The starting design was a 117-residue nanobody (VHH) against an MPN domain-containing protein from Gracilibacillus. All structures and binding outcomes here came from computation, and none was measured.

Target sequence, possibly one domain of the protein: MEKIITLPNNIYQTLIAEGERQLPYEACGLLAGFQQQVTSFWSLQNQVKSSSRFYVPKEIVTSTVEKIQNRKEQVLAIFHTHPSTKPVPSHFDLKHHPDDEVDMVILSHKYALPQIKWYQIRHNTYTTCKLVIIND

Starting nanobody: QWQLVESGGGLVQAGGSLRLSCTASGFVSGISVMGWYRQTAGNEREWVAFIAYDGKAFYADSVKGRFTISRDNAKNTVYLQMNSLKPEDTAVYYCAALPEDAKGLSWGQGTPVTVSS

Residues are numbered sequentially along each chain, without an antibody scheme. The nanobody's framework made much of the contact: Tyr37, Glu44 through Trp47, and Trp107 lay against the target loop from His109 to Ala112. CDR1 and CDR2 covered the target loop from Leu23 to Tyr25, while CDR3 met the target helix at Glu20 and Arg21. Each step began from the parent sequence, the best design up to that point.

## Step 1: Lys103Leu

Lys103 in CDR3 only grazed target Ala17 and Glu20. Leucine was predicted to diminish binding, and no reliable pose emerged. The lysine may have suited an exposed site, but its faint contacts did not explain the loss.

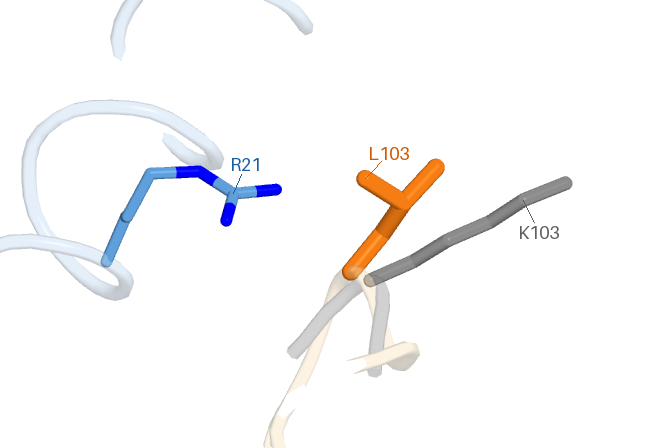
Lys103Leu near target Arg21, with the old side chain gray, the new one orange and target residues blue. Here and below, any dashes link polar atoms that lie close in one sampled model; the text counts only contacts that most of the models share.

## Step 2: Gly104Asn

Gly104 in CDR3 scarcely reached target Glu20. Asparagine left predicted binding about the same and was not kept. It hydrogen-bonded to Glu20, and binder Val33 and Leu105 gained packing on target Leu23 and Glu20, respectively. The cost of stripping water from polar groups may have offset these gains.

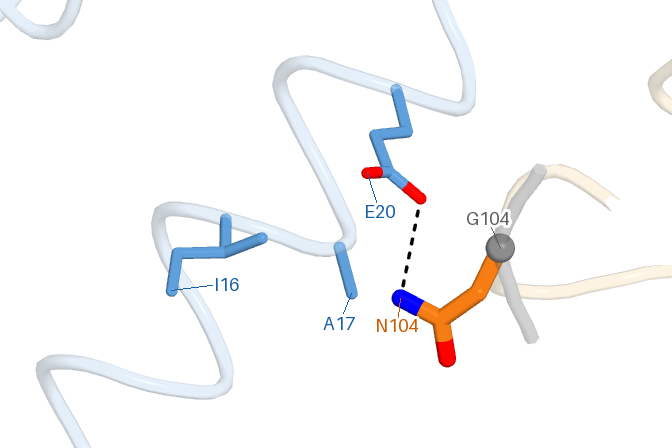
Gly104Asn beside target Ile16, Ala17 and Glu20.

## Step 3: Phe58Tyr

Phe58 in CDR2 rested on target Pro24, Tyr25 and Ser51. The calculation disfavored tyrosine and could not place the complex with confidence. Perhaps the added hydroxyl lacked room or a partner.

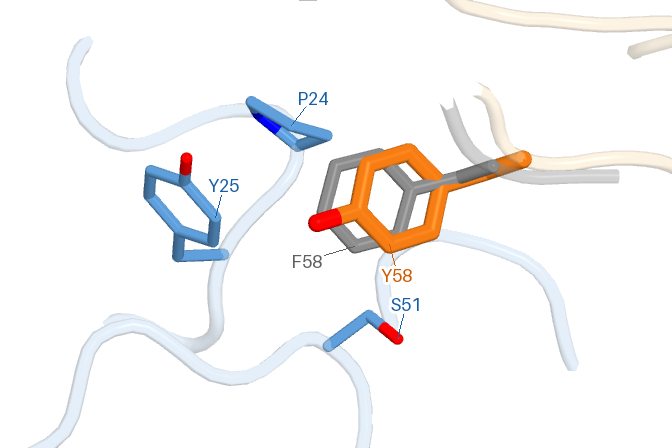
Phe58Tyr with target Pro24, Tyr25 and Ser51.

## Step 4: Phe58Trp

The same ring, against target Pro24, Tyr25 and Ser51, was enlarged to tryptophan. This was predicted to diminish binding. The pose was again uncertain, suggesting poor tolerance for aromatics larger than phenylalanine.

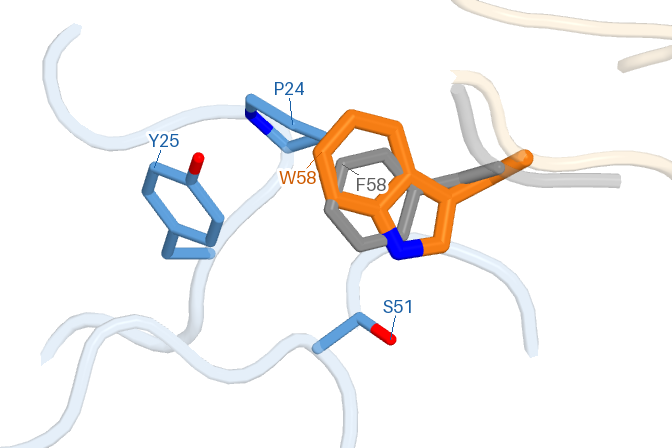
Phe58Trp with target Pro24, Tyr25 and Ser51.

## Step 5: Lys103Val

Valine replaced binder Lys103 at the fringe of target Ala17 and Glu20. It was disfavored by the calculation, with no dependable pose. Both hydrophobic replacements had lost ground, hinting that this position preferred a polar or charged residue.

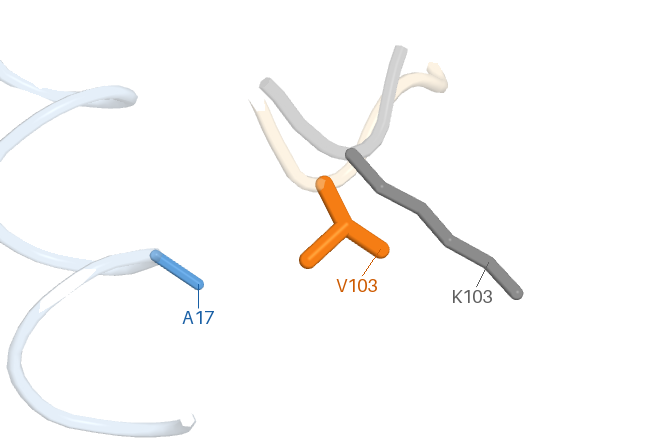
Lys103Val near target Ala17.

## Step 6: Phe58Lys/Leu98Arg

Binder Phe58 lay on target Pro24, Tyr25 and Ser51, and Leu98 in CDR3 leaned on target Arg21. The pair of mutations was predicted to boost binding greatly, and this variant became the parent sequence.

Lys58 packed on target Pro83 and Ser84, while Arg98 lay along target Glu20 and Arg21 despite the latter's like charge. Binder Trp47 gained contact with target Leu23, Pro24 and Pro83, whereas binder Phe50 lost Leu23 and Pro24, and binder Leu105 lost Leu23. The interface may have settled more snugly around Trp47, but neither mutation could be credited alone.

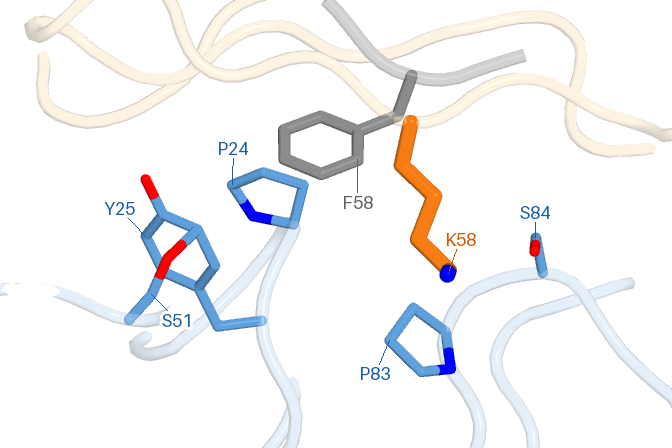
Phe58Lys with target Pro24, Tyr25, Ser51, Pro83 and Ser84.

## Step 7: Lys56Trp

Lys56 in CDR2 lay against target Tyr25. Tryptophan was strongly disfavored by the calculation and gave no trustworthy pose. A flexible lysine can run along an aromatic ring, where a rigid indole may not have fitted.

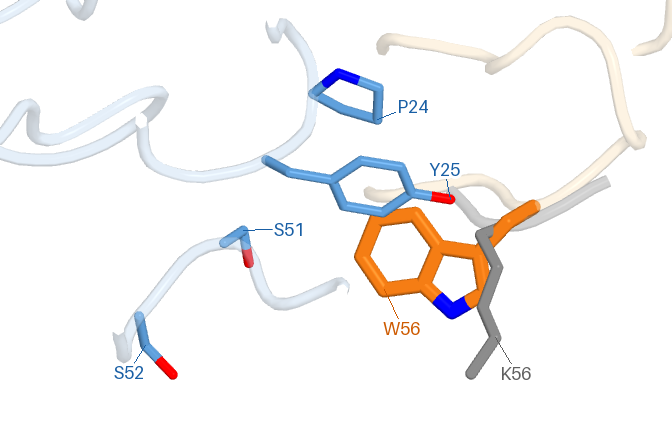
Lys56Trp with target Pro24, Tyr25, Ser51 and Ser52.

## Step 8: Ala52Ser/Lys58Ile

In CDR2, Ala52 touched target Pro24, and Lys58 touched target Pro83 and Ser84. Changing both made little difference to predicted binding, so the parent sequence stayed. Ser52 retained Pro24 and hydrogen-bonded to target Tyr25, while Ile58 shifted to target Pro24 and Ser51. The mutations may each have been neutral or may have cancelled out.

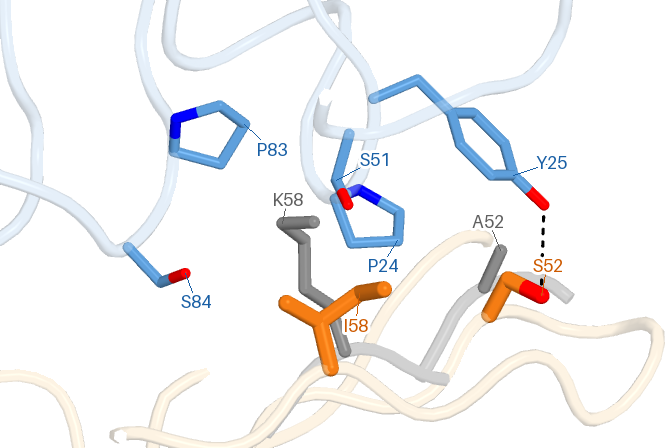
Ala52Ser/Lys58Ile with target Pro24, Tyr25, Ser51, Pro83 and Ser84.

## Step 9: Tyr59Phe/Gly104Ser

Tyr59 in CDR2 brushed target Ser84, as binder Gly104 did target Glu20. Together the mutations were predicted to diminish binding sharply, and the pose was unresolved. Such light contacts did not explain the drop or show which mutation caused it.

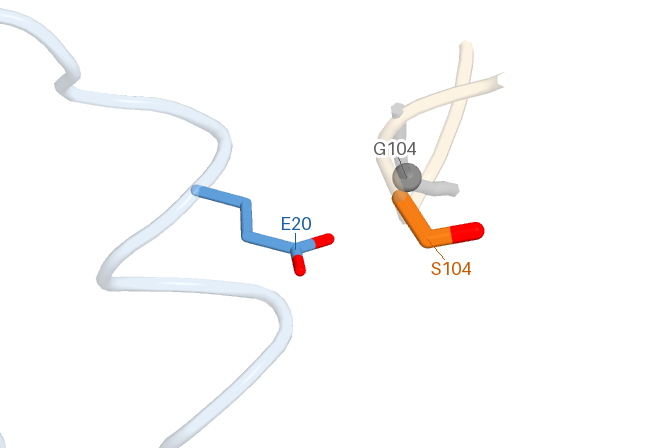
Gly104Ser beside target Glu20.

## Step 10: Lys56Tyr

Tyrosine replaced binder Lys56, which packed against target Tyr25. The calculation heavily disfavored it and found no convincing pose. As with tryptophan, the loss of lysine's flexibility or of its charge near the ring may have mattered.

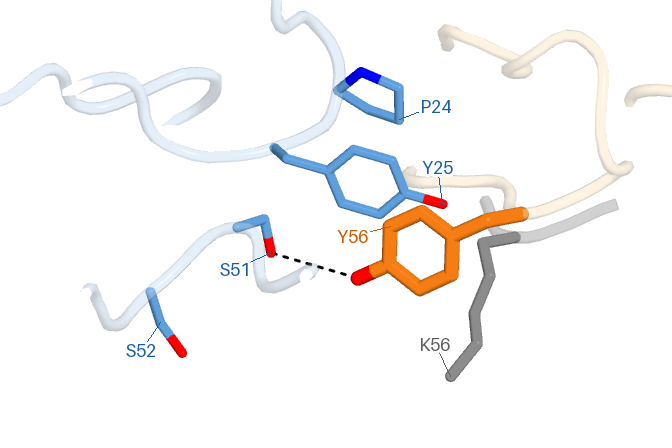
Lys56Tyr with target Pro24, Tyr25, Ser51 and Ser52.

## Step 11: Gly104Arg

Binder Gly104, just within reach of target Glu20, became arginine. The mutation was predicted to boost binding and was carried forward. Arg104 packed on target Ala17 and Glu20 and formed a salt bridge with the glutamate. Its length and positive charge probably offered the helix what asparagine had not.

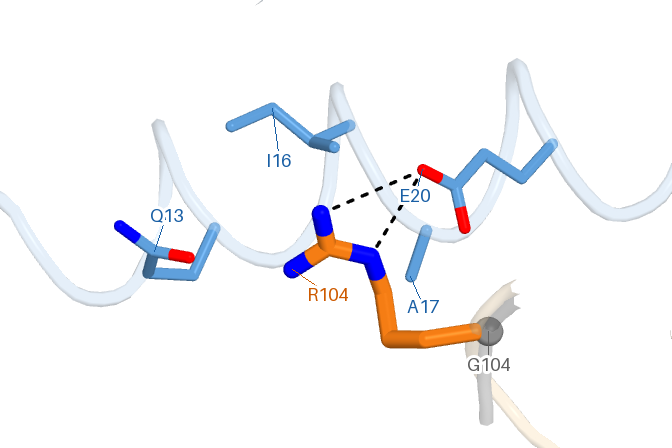
Gly104Arg with target Gln13, Ile16, Ala17 and Glu20.

## Step 12: Lys58Thr

In the new parent sequence, Lys58 hydrogen-bonded to target Ser51 and packed on Ser51 and Ser84. A large loss of binding was predicted for threonine. Thr58 only skimmed target Pro24 and Ser51. Binder Phe50 regained target Leu23, but binder Trp47 lost Leu23, Pro24 and Pro83. Threonine may have been too small and polar to support the packing that lysine or isoleucine allowed.

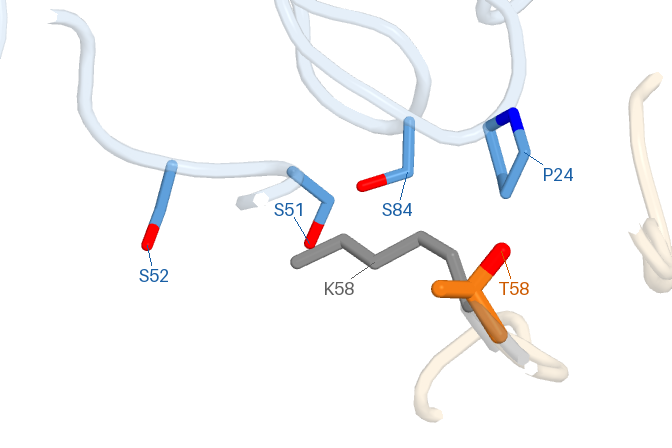
Lys58Thr with target Pro24, Ser51, Ser52 and Ser84.

## Step 13: Val33Ser

Val33 in CDR1 sat against target Leu23. Serine was favored by the calculation and entered the parent sequence. Ser33 hydrogen-bonded to the backbone of Leu23, while binder Phe50 and Ala52 gained packing on target Leu23 and Tyr25, respectively. A small hydroxyl side chain likely satisfied the loop's backbone and let its neighbors approach.

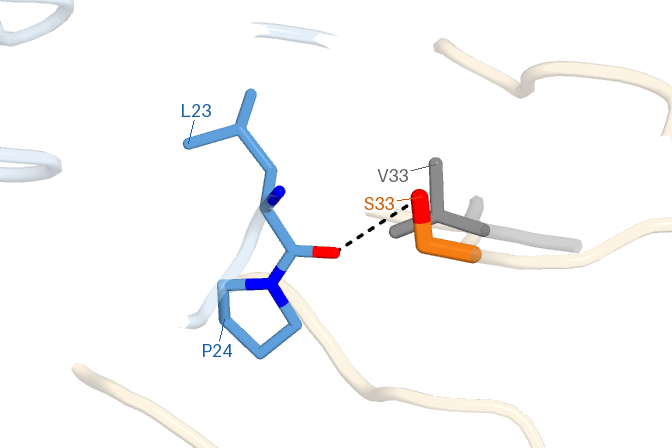
Val33Ser beside target Leu23 and Pro24.

## Step 14: Leu105Lys

Leu105 in CDR3 packed on target Glu20 and hydrogen-bonded to it through its own backbone. Lysine was predicted to diminish binding markedly. It formed a salt bridge with Glu20, but the backbone bond disappeared, and binder Arg104 lost its packing on Ala17 and Glu20. Binder Lys58 also traded target Pro83 for Ser51. The adjacent positive charges may have competed for one glutamate.

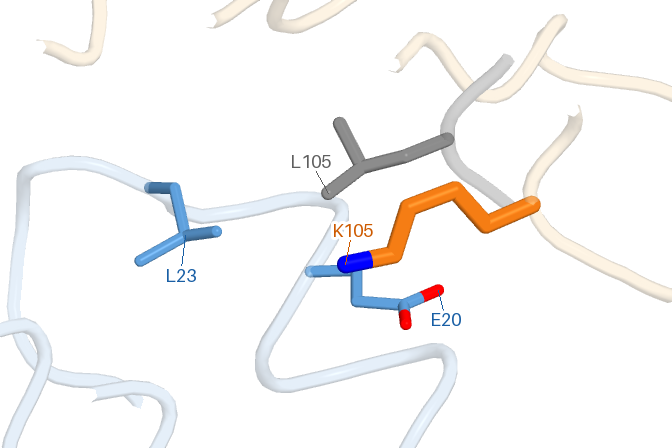
Leu105Lys beside target Glu20 and Leu23.

## Step 15: Gly30Arg

Gly30 in CDR1 had no consistent contact with the target. The calculation was indifferent to arginine, which was not retained. Arg30 found no steady partner either, presumably because it lay too far away.

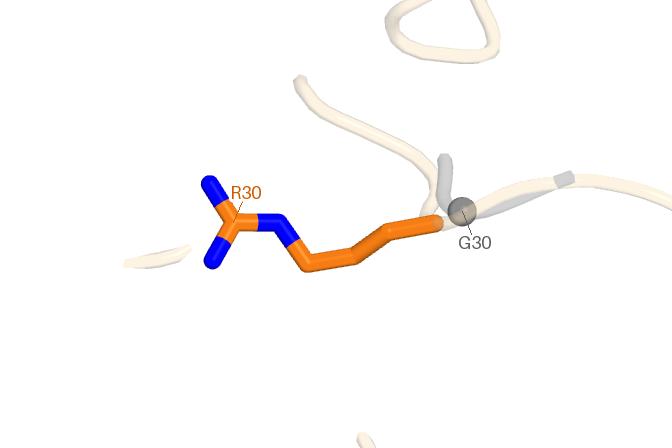
Gly30Arg, with no target residue close enough to be drawn.

## Step 16: Arg104Ala

Binder Arg104 by now covered target Ile16, Ala17 and Glu20, with its salt bridge intact. Shortening it to alanine was disfavored by the calculation. Ala104 hardly touched Glu20, and binder Arg98 gained packing on that residue but lost a hydrogen bond to the backbone of target Arg21. This supported a role for reach and charge at position 104.

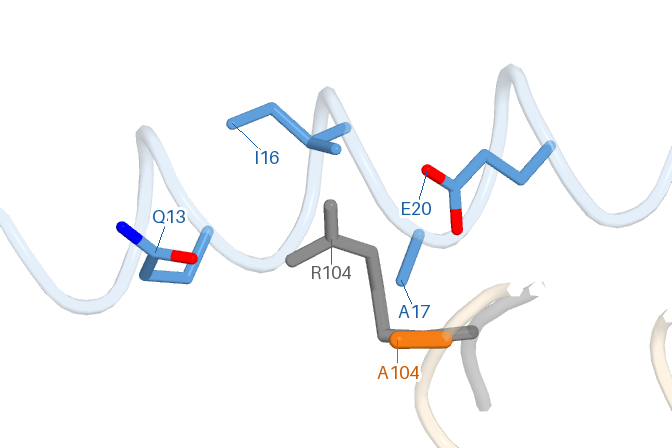
Arg104Ala with target Gln13, Ile16, Ala17 and Glu20.

## Step 17: Ile51Tyr/Arg104Leu

Ile51 in CDR2 made glancing contact with target Pro24, while binder Arg104 engaged target Ile16, Ala17 and Glu20. The double mutation was predicted to diminish binding severely and yielded no reliable pose. Removing the salt bridge or crowding CDR2 could have contributed, but the effects were not separated.

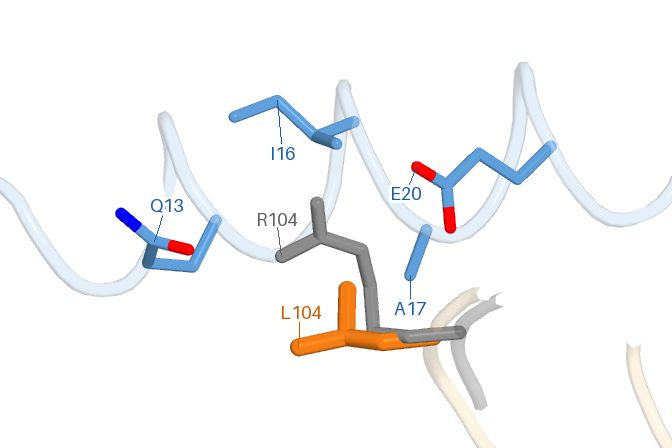
Arg104Leu with target Gln13, Ile16, Ala17 and Glu20.

## The resulting design

The best design came from step 13 and carried Val33Ser/Phe58Lys/Leu98Arg/Gly104Arg. It had a confidently modelled interface and was predicted to bind far better than the start.

Final sequence: QWQLVESGGGLVQAGGSLRLSCTASGFVSGISSMGWYRQTAGNEREWVAFIAYDGKAKYADSVKGRFTISRDNAKNTVYLQMNSLKPEDTAVYYCAARPEDAKRLSWGQGTPVTVSS

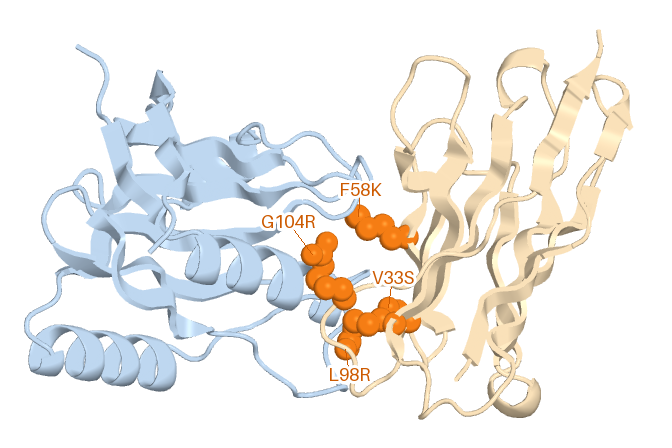
The whole final complex, with the target pale blue, the binder pale orange and side chains that differ from the start as orange spheres.

The predictions favored a binder that held the target's loops and helix together. In the framework, Tyr37, Arg45 and Trp47 hydrogen-bonded to the backbone of target His109, Ala112 and Lys110, respectively, and Glu46 formed a salt bridge with Lys110. Binder Trp47 also spanned target Leu23, Pro24, Pro83 and Ser84. These positions appeared central, though none was varied.

At the target helix, the calculation favored a long, positive arginine at binder position 104 to pair with Glu20, alongside Leu105 and its backbone hydrogen bond. At the target loops it favored a small hydrogen-bonding serine at binder position 33 and a flexible lysine at 56. Binder Lys58, near target Pro83, and Arg98, at target Arg21, were favored as a pair.

The predictions argued against aromatics at binder position 56, against tyrosine, tryptophan or threonine at 58, against leucine or valine at 103, and against a second positive charge at 105. An added hydrogen bond or salt bridge did not by itself ensure better predicted binding, particularly when neighboring contacts were lost.